# Designing a minibinder against red chlorophyll catabolite reductase

The target, a bacterial red chlorophyll catabolite reductase: MSLPAALSERTLDRLLTATGLSSSAHVELTSPMSPAPVGALRVFRPPMPAHADDARPAKAVTVSLVVPAIGLDSHMIFAFTRPGSAVPHFTLDSVASADYHAMHLDLIPRVELATHLAYLDAVHLPLTPLLEAAWEIDGVSPAAVGPRQRAMMSPWMLVCRATEDAFEKLGPTVDAYFDHWLSLVGGGVPAVDDTDLAARDAVNRANLFSPDVDPVWHQVTRLLGADQTDRIRWELLS

The starting binder, 72 residues long: MSKAELNKFERLLNEIDPDDPNAMSIMKLLVNYYFGDDPEMMALFESATKVKGLPFNEVRAVVKAEVERRLQ

Computed backbone of the complex, before any changes:
Amino acid sequence: MSLPAALSERTLDRLLTATGLSSSAHVELTSPMSPAPVGALRVFRPPMPAHADDARPAKAVTVSLVVPAIGLDSHMIFAFTRPGSAVPHFTLDSVASADYHAMHLDLIPRVELATHLAYLDAVHLPLTPLLEAAWEIDGVSPAAVGPRQRAMMSPWMLVCRATEDAFEKLGPTVDAYFDHWLSLVGGGVPAVDDTDLAARDAVNRANLFSPDVDPVWHQVTRLLGADQTDRIRWELLS
Amino acid sequence: MSKAELNKFERLLNEIDPDDPNAMSIMKLLVNYYFGDDPEMMALFESATKVKGLPFNEVRAVVKAEVERRLQ
């Protein structure tokens, strides 16, 4: 098991334990160009609605793709909060290769930060020392992300490359982002009355998971074909 | 494509065992995954594989030469 695979599974186990989400789908991913399965799509949801105002995340989606012949060892978690919630989404996406490891880690805001400073202060500002400490880790370096994709994420997104040793040292950073996210899930965020949270989220996710914003979807389509790629994107959008 | 991604591709290309009965299929998957949106590389690859019908080692040499040209 690669370091990204282990980190993703450990973080998912923490998510499921803390939130009570349970498996609602497990889809084996295949490629017409590979004789073996190439990964899995997994979906987690609350097992039963307990209340109209349930604080639990609405959904978690994971995608794992492992194809050694093309150097693919990719593990993604998205945890989505409810449509009417201002609590940010959580994401961890990390990869291993022979040359380097990489990580994308963020709390995705539900509101425009520039016009909601109380939200920014409560939700994102506490990540500042964590992000700064991560950049000080020897072997961590900046990674490129497209400007459209960066605009859909927060200014506190950790997007980096890492040596194998540095990637291990980023584990506490992931844990700390996740711990902060859990505290917001449990404790709430400053009230937001001026944003149609469900409508904003629907548009933001449609863009974030679009090939026009993230060109990785072209590569995924070439590997998995259109039907499986559309299923993955549907789970990220709904 | 970044220099880091070109280097990663070249290492993976060189690691394909030419005696593997799936060697050409592995190279096709690798080229398609990394260069599927690159019309110059795809034209080069299709010329080598479909038009000329070159054996594995000659197709690999053609693809490697283009990667090394881009790394300059």

The site combines a hydrophobic patch around target M33, I70 and L72, a more polar stretch from S97 to Y100, and a helix bearing Q219 and R222. The binder meets it with its first two helices and the loop that follows them.

All structures and outcomes here are computed predictions, not measurements. Each candidate mutates the parent, meaning the best binder so far.

## A4->V, G36->A and D37->P

Q: Would A4->V, G36->A and D37->P leave the binder holding the target any differently?

A: Yes, more weakly, by prediction. Binder A4 only grazes target Y100 and R161, and G36 grazes target R222, but D37 forms a salt bridge with R222 that proline cannot make. The candidate has no reliable pose, and the three effects cannot be separated.

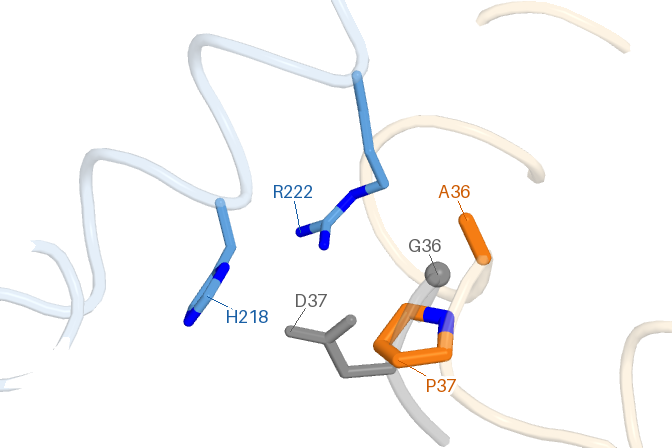
D37->P and G36->A near target H218 and R222, with old side chains gray, new ones orange and target residues blue. Throughout, dashed lines are the polar contacts of just the one model drawn; the text counts only contacts that most of the models share.

## G36->D

Q: True or false: the G36->D candidate and the parent bind about equally?

A: False; predicted binding is far worse. An acid near target R222 sounds attractive, yet the complex cannot be modelled with confidence. A second negative charge beside binder D37 may unsettle the loop.

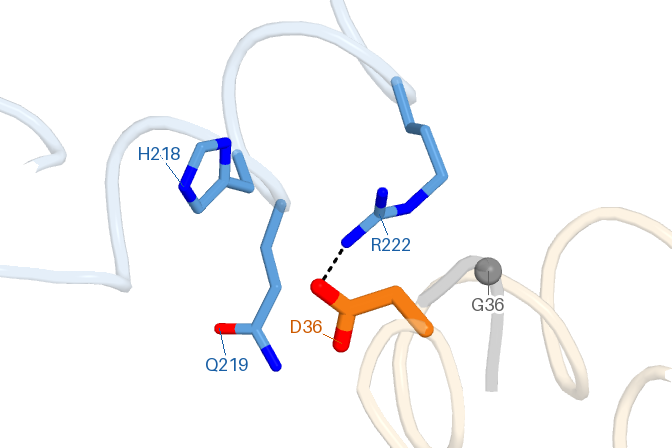
G36->D with target H218, Q219 and R222.

## S2->T, L29->K and D37->Y

Q: Do S2->T, L29->K and D37->Y impair binding?

A: Yes, severely, in the model. Binder S2 hardly reaches target R161, but L29 rests on target M33 and I70. Putting a charge there while losing the D37 salt bridge could explain why no dependable pose emerges.

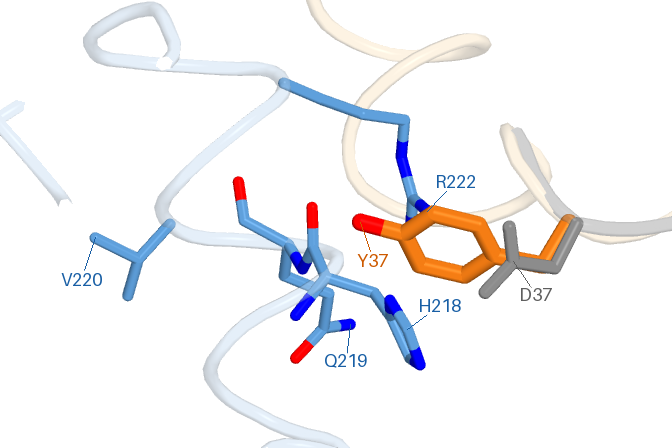
D37->Y laid onto the parent's pose, with target H218, Q219, V220 and R222.

## L30->W

Q: How does L30->W change predicted affinity?

A: It lowers it sharply. Binder L30, in the second helix, lies against target I70. Tryptophan yields no trustworthy pose, perhaps because its double ring is too large for that space.

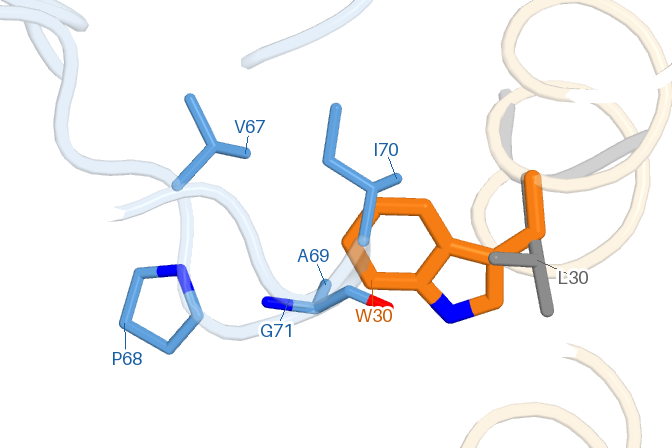
L30->W laid onto the parent's pose, with target V67 through G71.

## G36->Y

Q: Is G36->Y damaging to binding?

A: It is; computed binding suffers. Tyrosine adds a ring and a hydroxyl where glycine merely brushes target R222. Its placement is uncertain, so contacts offer no explanation.

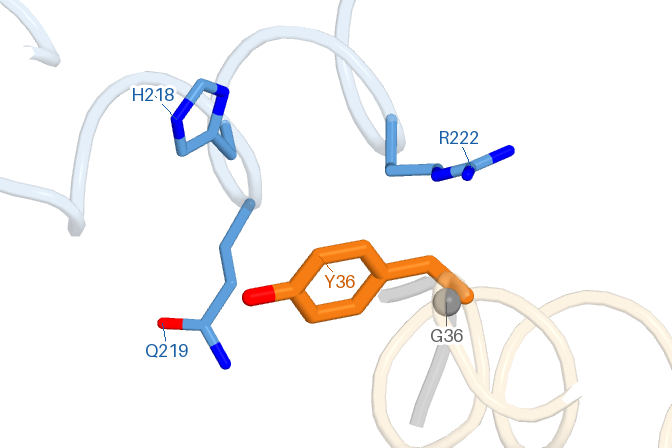
G36->Y with target H218, Q219 and R222.

## E5->D, K8->L and L30->F

Q: How do E5->D, K8->L and L30->F look for binding?

A: Very poor, by prediction. Binder E5 only skims target Y100. K8 lies on target G71 and S97 and hydrogen-bonds to the G71 backbone, which a leucine side chain cannot do. Phenylalanine at 30 may also crowd target I70, though no settled pose confirms either idea.

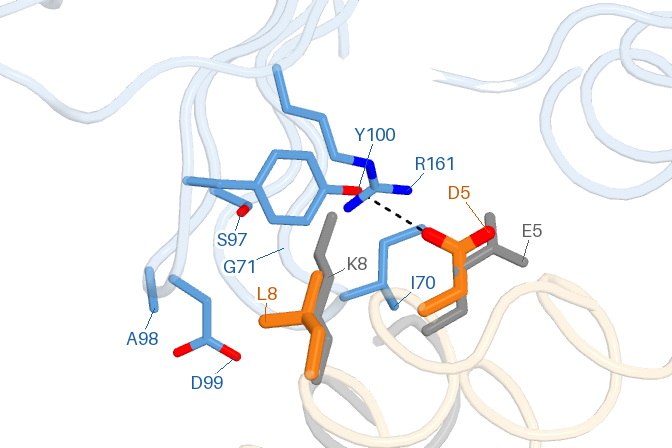
K8->L and E5->D with target I70, G71, S97 through Y100 and R161.

## D37->P

Q: Would D37->P alone make the binder behave differently from the parent?

A: Yes, it is expected to bind more weakly. Proline removes the salt bridge to target R222 and restricts the loop's backbone, and the pose becomes uncertain. This mutation could by itself account for the first candidate's decline.

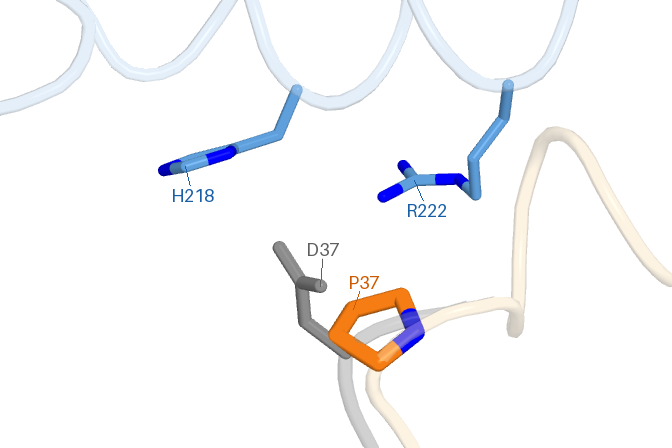
D37->P with target H218 and R222.

## Y33->S

Q: The claim is that Y33->S leaves binding about equal. True or false?

A: False; modelled binding is much worse. Binder Y33 spans target I70, L72, Q219 and L223, and its backbone hydrogen-bonds to target R222. Serine is probably too small to bridge those surfaces, and no convincing pose remains.

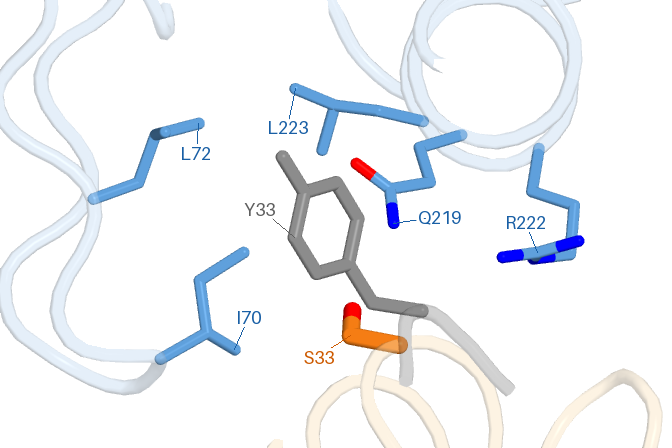
Y33->S with target I70, L72, Q219, R222 and L223.

## R11->A, L12->F and N32->D

Q: Do R11->A, L12->F and N32->D impair binding?

A: Yes, predicted binding drops steeply. In the parent, R11 pairs with target D99, L12 sits on target I70 and G71, and the N32 backbone hydrogen-bonds to target R222. The candidate lacks a reliable pose; lost charge pairing, extra bulk or the new acid could each contribute.

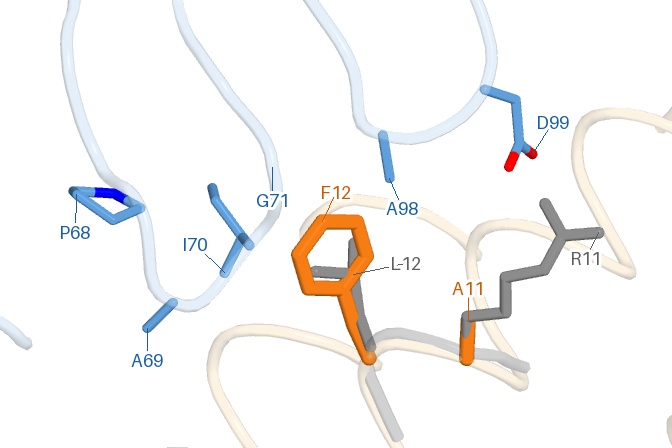
L12->F and R11->A with target P68 through G71, A98 and D99.

## E5->D

Q: How does E5->D alone change predicted affinity?

A: It probably leaves it unchanged. Both acids just skim target Y100, so shortening the side chain costs little. This points to K8->L, L30->F or both in the earlier triple mutation.

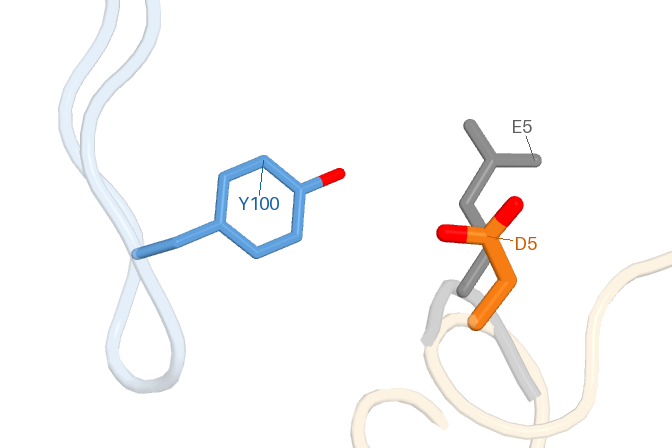
E5->D with target Y100.

## N57->L

Q: Does N57->L damage binding?

A: It doesn't; computed binding is stable. Position 57 is in the binder's fourth helix, where neither residue makes lasting contact with the target. The starting design remains the parent.

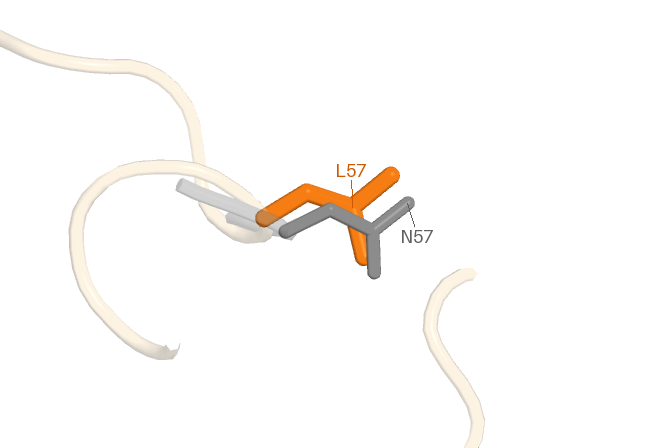
N57->L, with no target residue close enough to draw.

## K8->W

Q: How does K8->W look for binding?

A: Promising: predicted binding improves, and this candidate becomes the parent. Tryptophan gives up lysine's hydrogen bond to target G71 but still lies on G71 and S97 and now reaches target A98. Its broad, flat ring plausibly covers these small residues well enough to repay the lost bond.

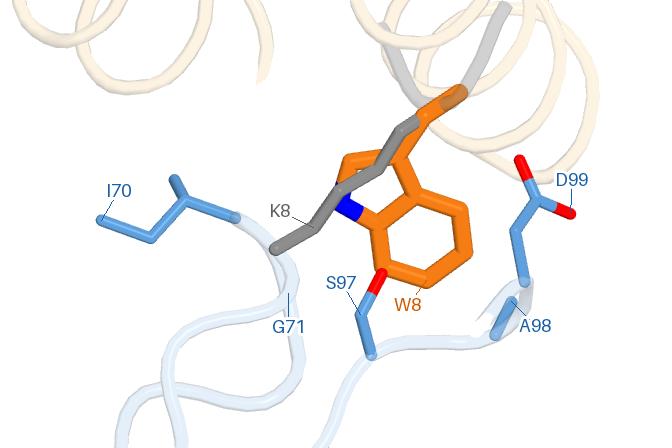
K8->W with target I70, G71, S97, A98 and D99.

## L29->I

Q: Would L29->I bind any differently from the new parent?

A: Yes, far more weakly in the model. Leucine fits against target M33 and I70, whereas isoleucine gives no dependable pose. The two are equal in size and similarly hydrophobic, so shape probably matters: isoleucine branches closer to the backbone and suits helices less well.

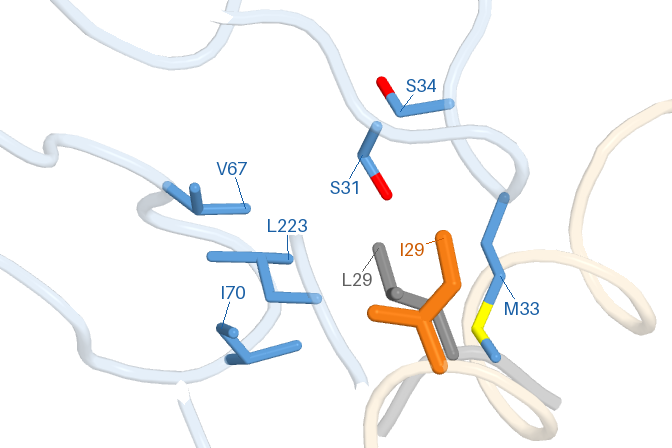
L29->I with target S31, M33, S34, V67, I70 and L223.

## L12->W

Q: True or false: the L12->W candidate binds about as well as the parent?

A: False; it is predicted to bind far worse. Binder L12 nestles against target I70 and G71, and tryptophan cannot be placed with confidence. Together with the candidate carrying L12->F, this suggests little room for an aromatic ring.

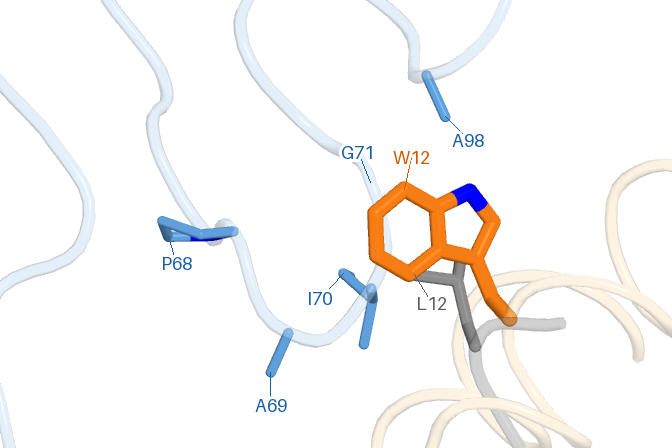
L12->W with target P68 through G71 and A98.

## W8->K, I26->K and T49->S

Q: Do W8->K, I26->K and T49->S impair binding?

A: Yes, modelled binding weakens. The restored lysine at 8 only brushes target G71, S97 and D99, replacing the ring's firmer packing. Position 26 loses its light touch on target A69, and 49 has no steady contact either way. Losing W8 is the likeliest cause, given its earlier benefit alone.

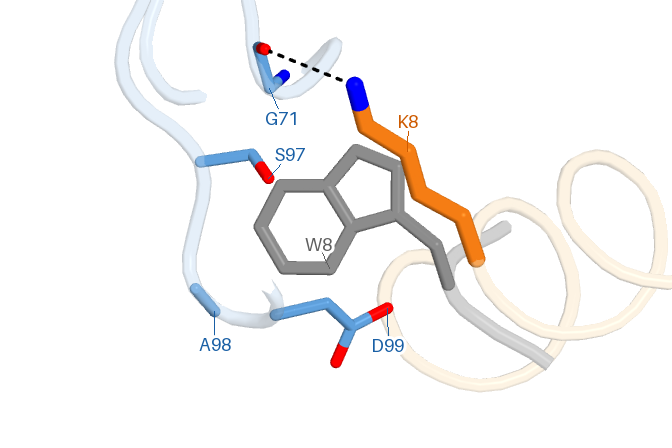
W8->K with target G71, S97, A98 and D99.

## A4->Y, L30->A and G36->F

Q: How do A4->Y, L30->A and G36->F change predicted affinity?

A: They raise it greatly, making this candidate the parent. Binder Y4 lies against target D99 and hydrogen-bonds to it, where alanine had no steady contact. The smaller A30 still touches target I70. F36 turns a glancing contact with target R222 into packing across P215, H218, Q219 and R222.

The rest of the interface shifts too. Binder E5 gains a salt bridge to target R161, W8 packs on target D99, and I26 settles on target A69. Binder W8 and L12 lose target G71, and N32 loses its backbone hydrogen bond to target R222.

No single mutation can take the credit. Since tyrosine alone at 36 fares worse, the F36 fit may depend on lacking the hydroxyl or on the accompanying mutations.

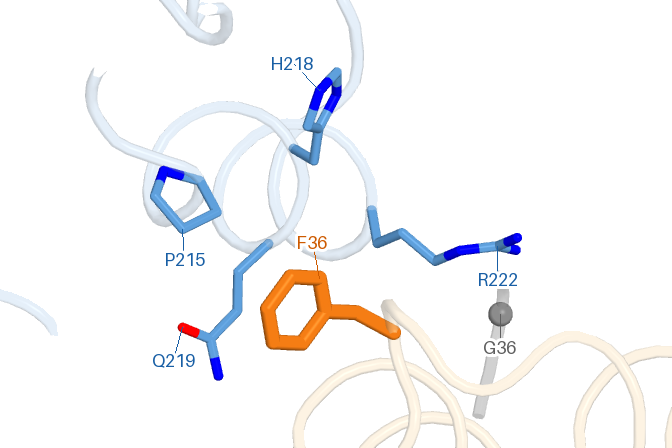
G36->F with target P215, H218, Q219 and R222.

## Y33->I

Q: Is Y33->I damaging to binding?

A: It is; computed binding suffers badly. Isoleucine keeps target I70 and Q219, including a backbone hydrogen bond to Q219, but trades target L72 for L223. Binder L29 also loses target S34. As with serine, the tyrosine ring's reach seems hard to replace, even with a hydrophobic side chain.

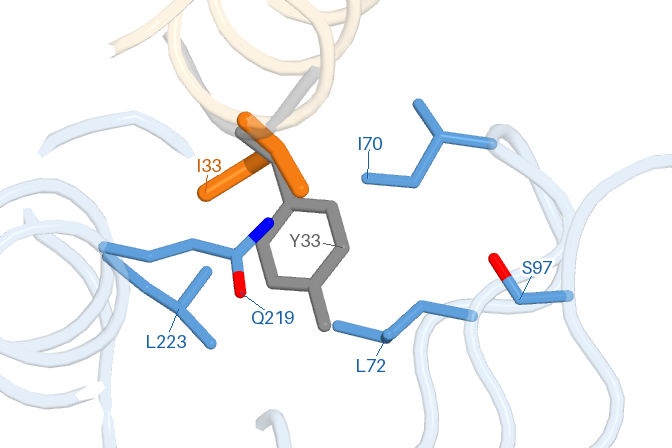
Y33->I with target I70, L72, S97, Q219 and L223.

## L29->E

Q: How does L29->E look for binding?

A: Very poor; predicted binding deteriorates sharply. Binder L29 now lies on target M33, S34 and I70, and glutamate leaves no credible pose. Burying a charge against this mostly hydrophobic patch is probably costly.

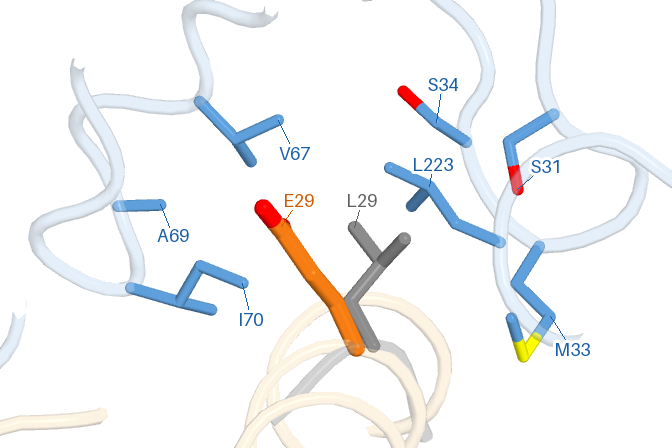
L29->E laid onto the parent's pose, with target S31, M33, S34, V67, A69, I70 and L223.

## What this target wants

The best design carries A4->Y, K8->W, L30->A and G36->F. It has a confidently modelled interface and is predicted to bind far better than the start.

Its sequence: MSKYELNWFERLLNEIDPDDPNAMSIMKLAVNYYFFDDPEMMALFESATKVKGLPFNEVRAVVKAEVERRLQ

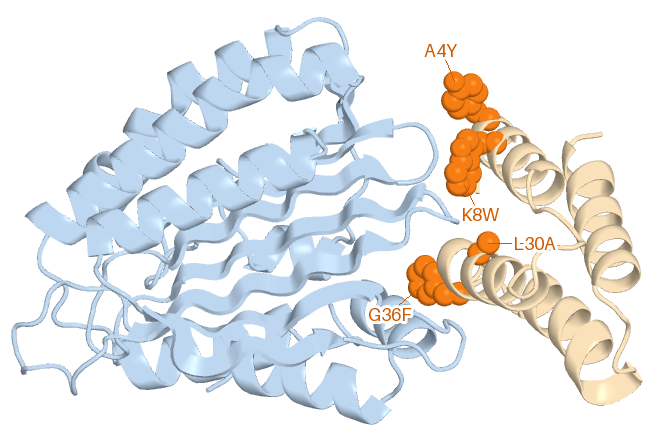
The final complex, with the target pale blue, the binder pale orange and side chains that differ from the start as orange spheres.

The predictions favor a closely fitted hydrophobic center around target I70. That means leucine at binder 12 and 29, tyrosine at 33, and a modest side chain such as alanine or leucine at 30. Binder Y34, never varied, also packs on I70 and hydrogen-bonds to its backbone.

At the edges they favor aromatic rings. Binder W8 covers target A98 and D99 and helps on its own. Y4 against target D99 and F36 against the helix from P215 to R222 are supported only together with A30. Binder E5 pairs with target R161, and N32 hydrogen-bonds to target R222.

The predictions disfavor large rings at binder 12 and 30, charge or isoleucine at 29, serine or isoleucine at 33, aspartate or tyrosine alone at 36, and proline in place of D37.